Nanobody mutations against a TumE family toxin-antitoxin protein

The target is a toxin-antitoxin system TumE family protein from Thiothrix lacustris.

Target sequence: MAYNTMMKAKKLLDSKHAFDDGAIQQLVIWDLPKPVFGSQHHYKYSLYYGKNGERIVGYDNERGKGDHKHIHGQEYPYTFSGLDVLVRDFLDDVKRVKHER

Starting nanobody, numbered sequentially: QVQLVEYGGGSVQAGGYLRLSCVASGSTSNIFIMGWYRQAPGKERELVASIIRDGYTDYADSVKGRFTISRDNAKNTVYLQMNSLKPEDTAVYYCAALGSGPGSVTYWGQGTQVTVSS

The two are predicted to dock like this:
């Protein structure tokens, strides 16, 4: 079978946008063949919003840490409830930090 | 139970264009990502373009600037505008859809042939 690739991680999205004020927003989502350690699902993600090389808002589920988020350098646990909720929660946090100035 | 049907495949000369469409039916309320993959004979299936419900997109490097993915959420339809076609774009193009919930599976269409002659 030439399909060992069907057992590999599958990229679903890697979307990067640069804003006029120098901020960067990037959404990366992968579908894995096995659940991510520390998460109850098989998606691996890294959603990033930052400026001048500093992460302001981040959502990720790095191996061994489970689903979590970062706001202004502080880390919080996060409950994954699906990809659409994940992206919505991230974008809401980005909107909130943009309005804090 | 999501069914995907591709339309718009065919044969064109290099430099030409095609527009593919894919209509999702069935239990479509949870579809989060839709996209296009392609597979040429003897090669692995590769992502061409994807789009999430919120409109964010990704493209394979080989098609950036030439292909545009778009989505009509009300019609559960995804489109792929393919401009400046090259012989290496020749492949079967598959529509794919993925739900948003944990444990969601990818649904695949049957594929549509795109052939670009030099």
């Amino acid at each position: 079978m030439a399909y060992n690739t069907m057992m590999k991680a599958k990229k679903l999205l890697d979307s990067k946008h640069a804003f006029d004020d120098g901020a960067i927003q990037q959404l990366v989502i992968w579908d894995l063949p096995k659940p991510v350690f520390g998460s109850q699902h098989h998606y691996k993600y890294s959603l990033y919003y930052g400026k001048n090389g500093e992460r302001i808002v981040g959502y990720d589920n790095e191996r061994g840490k489970g689903d979590h988020k970062h706001i202004h350098g502080q880390e919080y646990p996060y409950t994954f409830s699906g990809l659409d909720v994940l992206v919505r929660d991230f974008l809401d946090d980005v909107k909130r930090v943009k309005h804090e100035r | 139970q999501v069914q995907l049907v591709e339309y718009g495949g065919g044969s064109v000369q290099a430099g030409g264009y095609l527009r593919l469409s894919c209509v999702a039916s069935g239990s479509t309320s949870n579809i989060f990502i839709m996209g296009w993959y392609r597979q040429a004979p003897g090669k692995e299936r590769e992502l061409v373009a994807s789009i999430i419900r919120d409109g964010y997109t990704d493209y394979a490097d080989s098609v950036k600037g030439r292909f545009t993915i778009s989505r009509d959420n009300a019609k559960n339809t995804v489109y792929l505008q393919m401009n400046s076609l090259k012989p290496e774009d020749t492949a079967v193009y598959y529509c794919a859809a993925l739900g948003s919930g944990p444990g969601s599976v990818t649904y695949w269409g049957q594929g549509t042939q795109v052939t670009v002659s030099s």

All structures and outcomes here are computed predictions, not experimental measurements.

1. The first mutant combines R53V and G103N. Binder R53, in CDR2, forms a salt bridge with D84 on a target helix, while G103, in CDR3, grazes target H42. The pair is predicted to compromise binding. The mutant has no reliable pose. Losing the charge pair is a plausible cause, but neither mutation is tested alone.

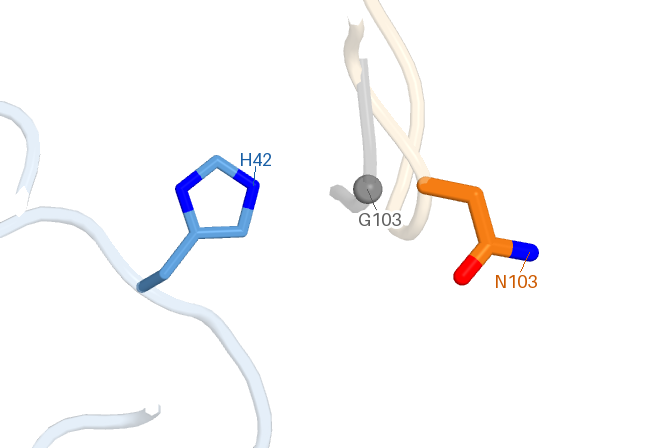
G103N overlaid on the earlier pose near target H42, with the old residue gray, the new orange and the target blue. These views use one predicted model apiece and draw its polar contacts as dashes; the discussion ignores those that don't recur across predictions.

2. Next come Y56S and P102K. Binder Y56, in CDR2, hydrogen-bonds to target Q25 and packs against L27 and L91, and CDR3's P102 rests on target F80. Carrying both, the binder is predicted to be greatly impaired. Its placement is uncertain. Serine may leave the leucines uncovered, while lysine swaps a rigid ring for a flexible, charged chain.

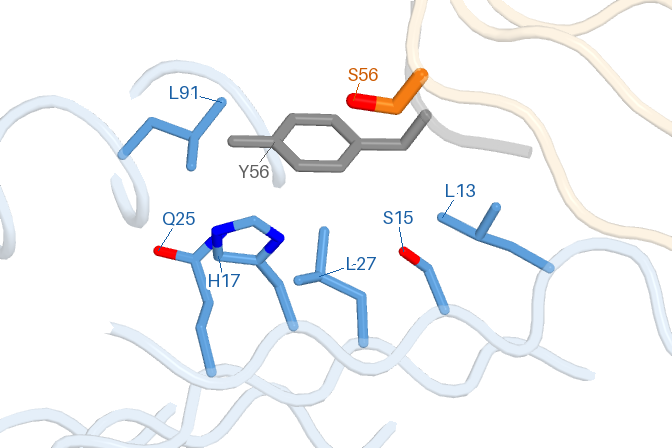
Y56S with target Q25, L27 and L91.

3. S50I comes with G103H. The binder's S50, in CDR2, hydrogen-bonds to the backbone of target L12, and G103 only brushes target H42. The modelled interface is less stable afterward. No dependable pose emerges, though isoleucine lacks the hydroxyl to make serine's bond, which could contribute.

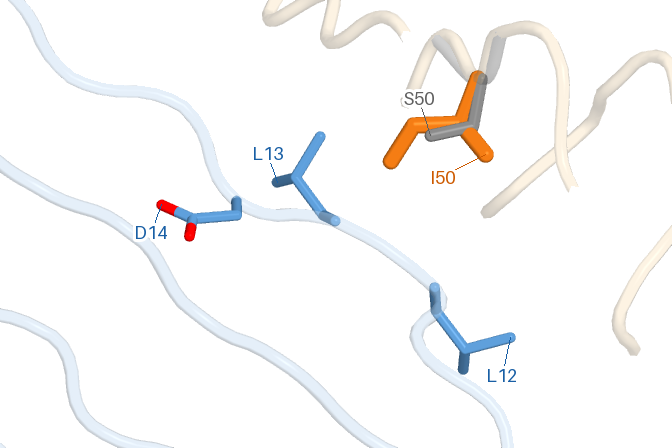
S50I overlaid on the earlier pose beside target L12, L13 and D14.

4. G101L and P102R change neighbors in CDR3. Binder G101 lightly touches target Y43 and G82, and P102 sits against target F80. This mutant is expected to reduce binding sharply. The pose is unresolved, and two large side chains may disturb a loop shaped by glycine and proline.

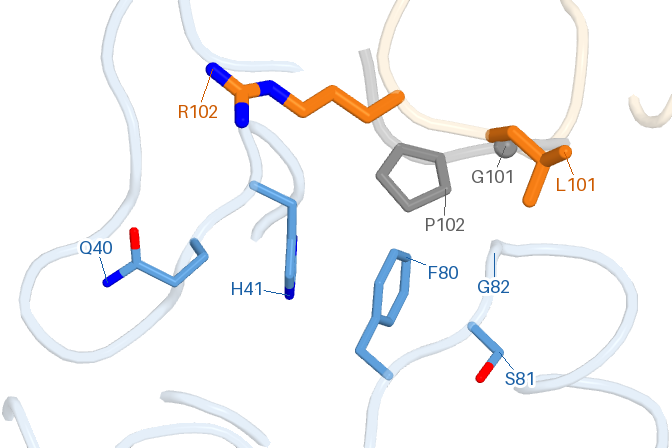
G101L and P102R near target H41, F80, S81 and G82.

5. G101S alone changes the glycine that skims target Y43 and G82. The predicted verdict is inconsequential, so the starting design stays. Serine just grazes Y43, apparently small enough to fit without adding anything useful.

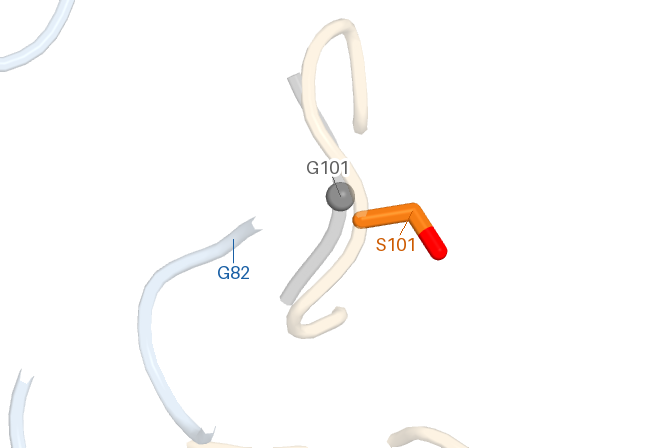
G101S beside target G82.

6. D58S changes a CDR2 residue that forms a salt bridge with target K11, packs against L13 and D14, and hydrogen-bonds to the D14 backbone. It appears in the model to boost binding greatly, and becomes the best design so far. Serine keeps the packing and backbone bond, and binder T106 gains contact with target K10. The salt bridge is gone, so the likely benefit is removing a negative charge from beside the acidic D14 while keeping a small hydrogen-bonding group.

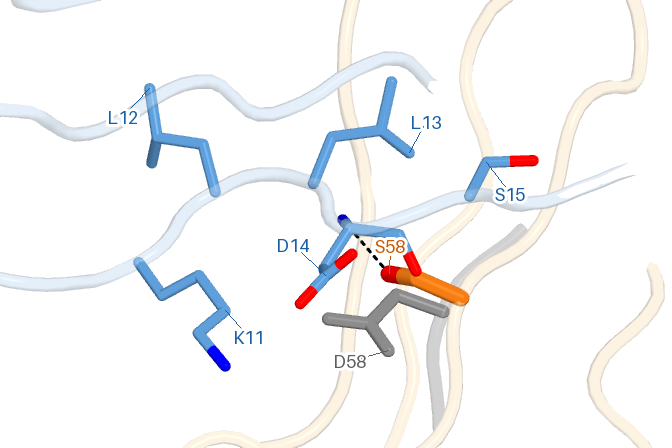
D58S along target residues K11 to S15.

7. P102G and S104P remove one CDR3 proline and add another. In the current design, binder P102 grazes target G82, and S104 brushes H42 and Y43. With these, the binder's predicted binding is impaired. Both new residues only skim target Y43, with P104 also near D31, and binder T106 loses target K10. Moving the proline may favor a less suitable loop shape.

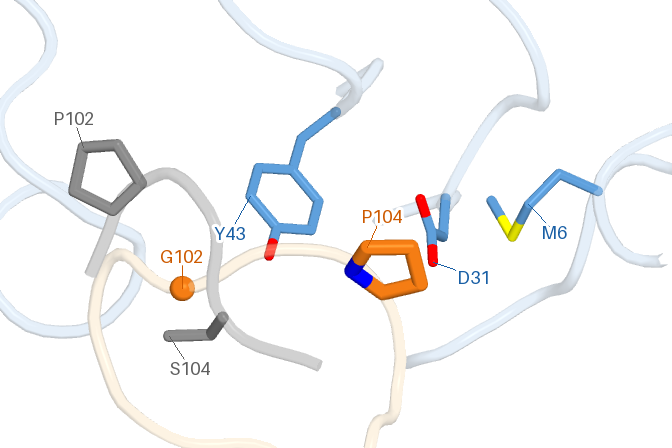
P102G and S104P near target D31 and Y43, with the old binder overlaid on the new pose.

8. Y56D replaces the tyrosine that bonds to target Q25 and leans on L91. The resulting interface is predicted to be less stable. Aspartate turns to target S15 and H17, hydrogen-bonding to both. Binder S58 gains packing on target S15, but binder T57 loses its backbone bond there. The new polar contacts probably fail to repay that loss and the missing hydrophobic cover on L91.

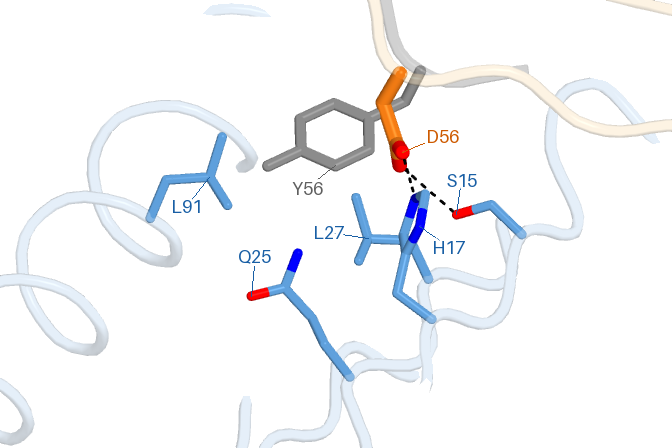
Y56D among target S15, H17, Q25, L27 and L91.

9. L98V and G103F both lie in CDR3. Binder L98 packs against target L12 and Y43, while G103 now has no consistent contact. The mutant is predicted to improve binding, and both mutations are carried forward. Valine keeps L12 but releases Y43, and phenylalanine merely grazes target Q40. Binder S104 gains a hydrogen bond to target Y43 and P102 settles on target S81, although T106 stops packing on K10. The loop may be better seated, but the credit cannot be divided.

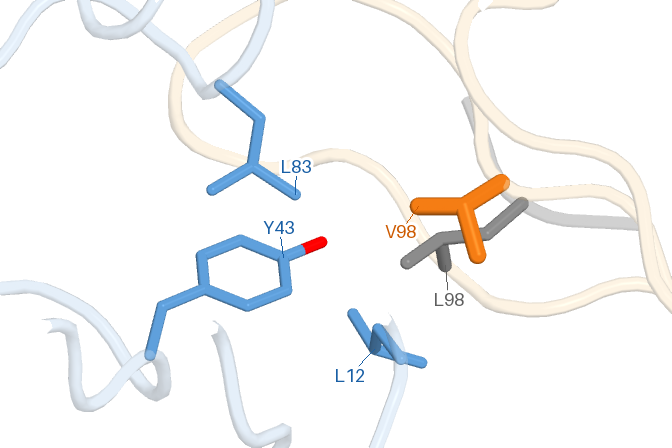
L98V with target L12, Y43 and L83.

10. S100A and S104I replace two CDR3 serines. Binder S100 packs against and hydrogen-bonds to target D84, while S104 bonds to target H42 and Y43 through backbone and makes a further bond to Y43. The computed verdict is detrimental. Alanine keeps only the packing, and isoleucine lies against target Y43, F80, G82 and L83. Binder G101 gains a backbone bond to D84, but P102 and T106 lose contacts. The added hydrophobic surface seemingly cannot replace the serines' bonds.

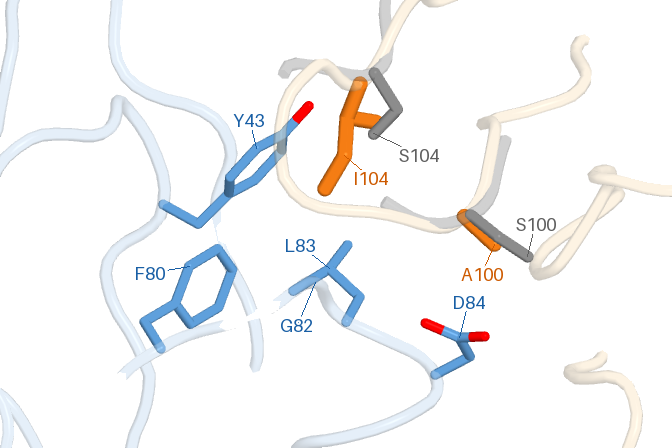
S100A and S104I with target Y43, F80, L83 and D84.

11. Y56S returns, this time with S58L. Binder Y56 contacts target Q25 and L91, and S58 lies on L13 and D14, bonding to the D14 backbone. The pair is predicted to compromise binding severely. S56 makes no lasting contact, and L58 packs along L13 to S15 without the hydrogen bond. Binder I33, Y37 and T106 also lose contacts with target L12 or K10, suggesting a disturbance along the whole strand.

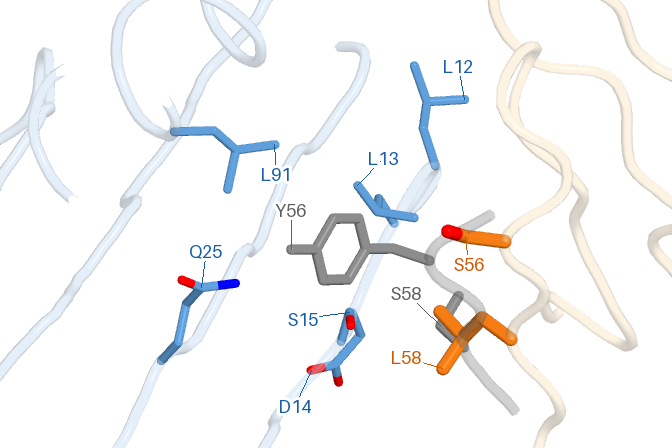
Y56S and S58L with target L13, D14, S15, Q25 and L91.

12. S100H alone replaces the serine bonded to target D84. Carrying it, the binder is expected to bind less well. Histidine still packs on D84 and adds a backbone-to-backbone bond with target L83, while binder V98 reaches target Y43. The bond to D84 is lost, however, which suggests that it matters more than those gains.

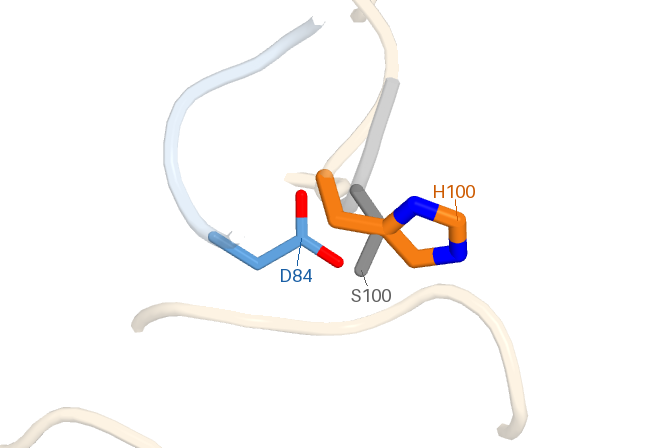
S100H beside target D84.

13. V105I lengthens a CDR3 side chain that only brushes target Y43. The modelled interface is about as stable as before, and the mutation is not kept. Isoleucine finds no regular partner, so this position probably contributes little.

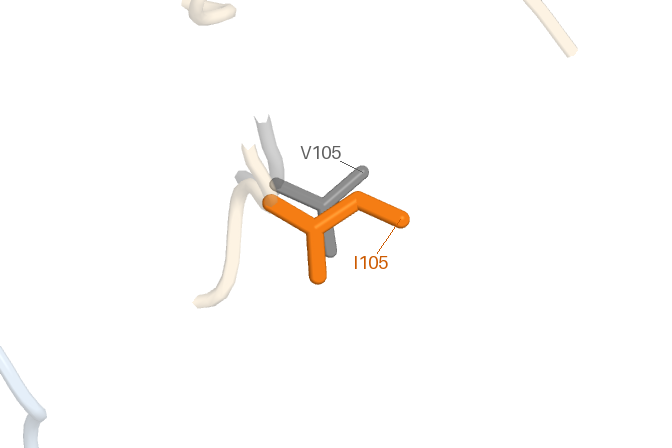
V105I, with no target residue close enough to be drawn.

14. G101S is tried on the updated loop, where the glycine lightly touches target S81 through D84. It does essentially nothing to predicted binding and is left out. Serine skims target Y43 and G82. Binder V98, P102 and T106 gain packing while S104 loses a bond to target Y43, changes that may cancel.

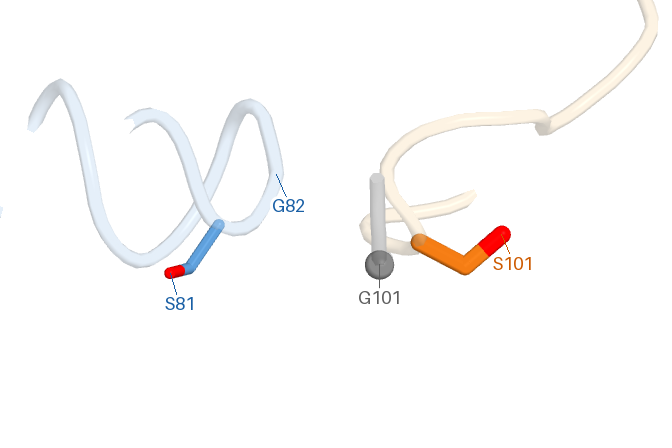
G101S near target S81 and G82.

15. S50A and S58F replace the CDR2 serines that bond to the backbone of target L12 and D14, respectively. The predicted verdict is strongly detrimental. Both bonds vanish: alanine hardly reaches L12 and L13, and phenylalanine lies on target L13, S15 and L27. Binder I33 moves from target L12 to L13, and framework Y37 from K10 and K11 to L12. The binder seems to slip along the strand without its two hydroxyl anchors.

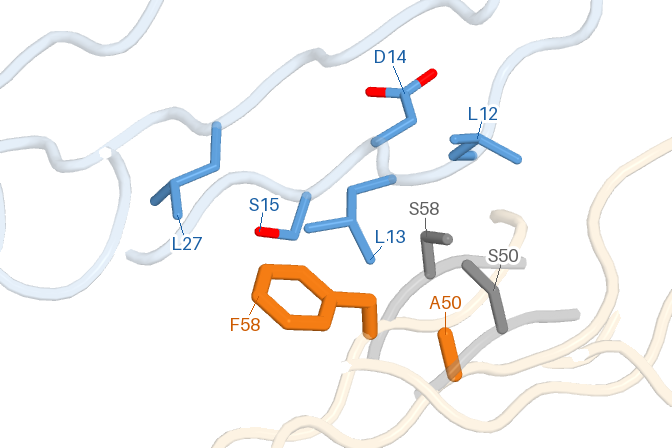
S50A and S58F with target L12 to S15 and L27.

16. S58I and S100K change the serines bonded to the target's D14 backbone and to D84. Together they appear in the model to compromise binding heavily. No trustworthy pose results. Lysine could in principle pair with D84, but losing small hydrogen-bonding residues at two separate sites may outweigh any attraction.

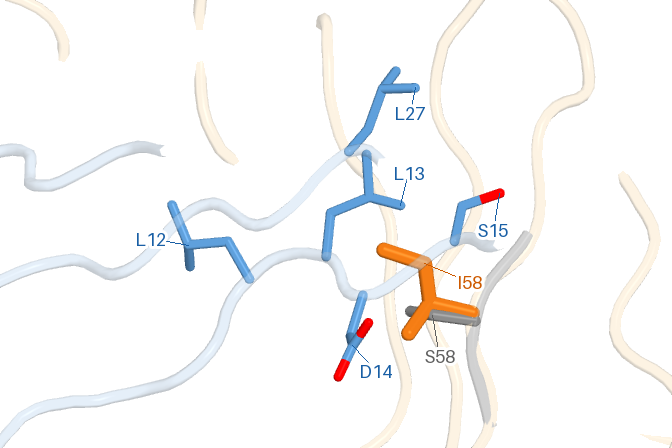
S58I overlaid on the earlier pose near target L13, D14, S15 and L27.

17. D54E and Y56I are both in CDR2. Binder D54 grazes target L91, while Y56 packs against it and bonds to target Q25. With this pair, predicted binding is improved, making it the best design so far. E54 has no persistent contact, I56 keeps L91 without the Q25 bond, and binder S58 adds packing on target S15. Unlike serine or aspartate, isoleucine preserves the hydrophobic contact, which is probably what position 56 needs, though D54E may share the credit.

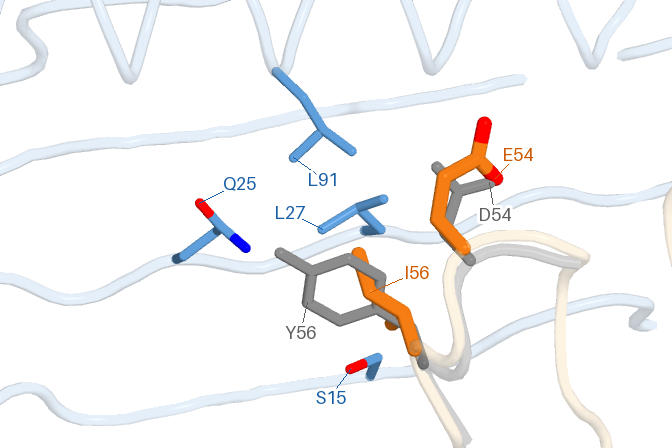
D54E and Y56I with target S15, Q25, L27 and L91.

18. P102Y replaces the proline resting on target S81. The interface is predicted to be about equally stable, so proline stays. Tyrosine spreads over target H41, F80 and S81, but binder S104 loses its backbone bond to target H42, perhaps offsetting the gain.

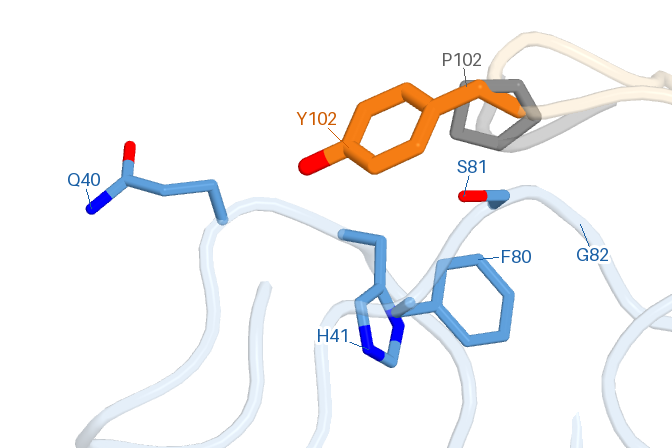
P102Y with target H41, F80 and S81.

19. S100H is tested on the current design, where serine still bonds to and packs against target D84. It is predicted to reduce binding. Histidine keeps only the packing, and binder P102 leaves target S81. The missing D84 bond is again the likely cause.

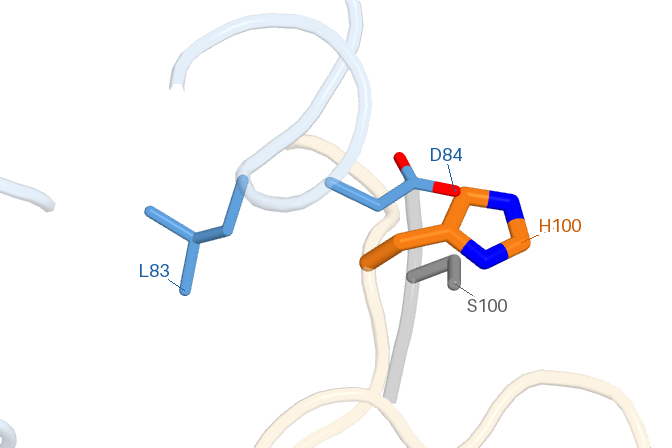
S100H near target L83 and D84.

The best design overall is mutant 17, carrying D54E, Y56I, D58S, L98V and G103F. It has a confidently modelled interface and is predicted to bind far better than the start.

Final sequence: QVQLVEYGGGSVQAGGYLRLSCVASGSTSNIFIMGWYRQAPGKERELVASIIREGITSYADSVKGRFTISRDNAKNTVYLQMNSLKPEDTAVYYCAAVGSGPFSVTYWGQGTQVTVSS

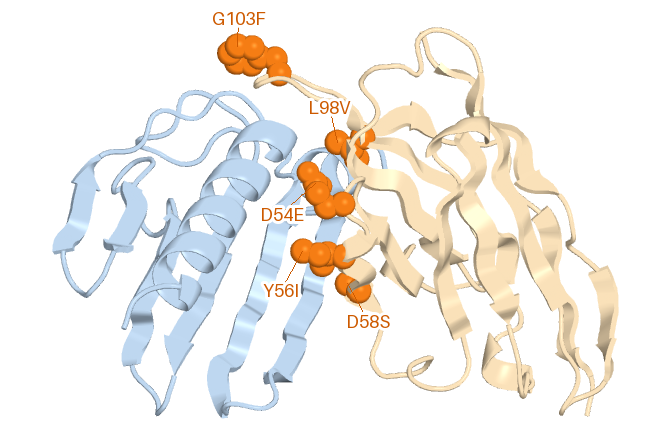
The final complex, with the target pale blue, the binder pale orange and side chains that differ from the start as orange spheres.

Along the target's K10 to S15 strand, the predictions favor small hydrogen-bonding residues. Binder S50 and S58 bond to its backbone, and the T57 backbone bonds to S15. Serine in place of aspartate at 58 is the clearest single gain, while bulky hydrophobics there fare badly, though always alongside another mutation. Around these bonds, binder I33, I52 and V98 cover target L12 and L13, and framework Y37, L47 and W108 rest on K10 and K11.

On the target's helical surface, the modelled interface has binder F32 against L83, D84 and V87, and the predictions favor a hydrophobic residue at 56 for L91 and serine at 100 for D84. In the rest of CDR3, they favor keeping S104 bonded to target H42 and Y43, while serine at 101, tyrosine at 102 and isoleucine at 105 are tolerated without benefit. They argue against short polar residues at 56, histidine at 100 and, less certainly, positive charges at 102. Above all, they discourage trading the serine hydrogen bonds for extra bulk.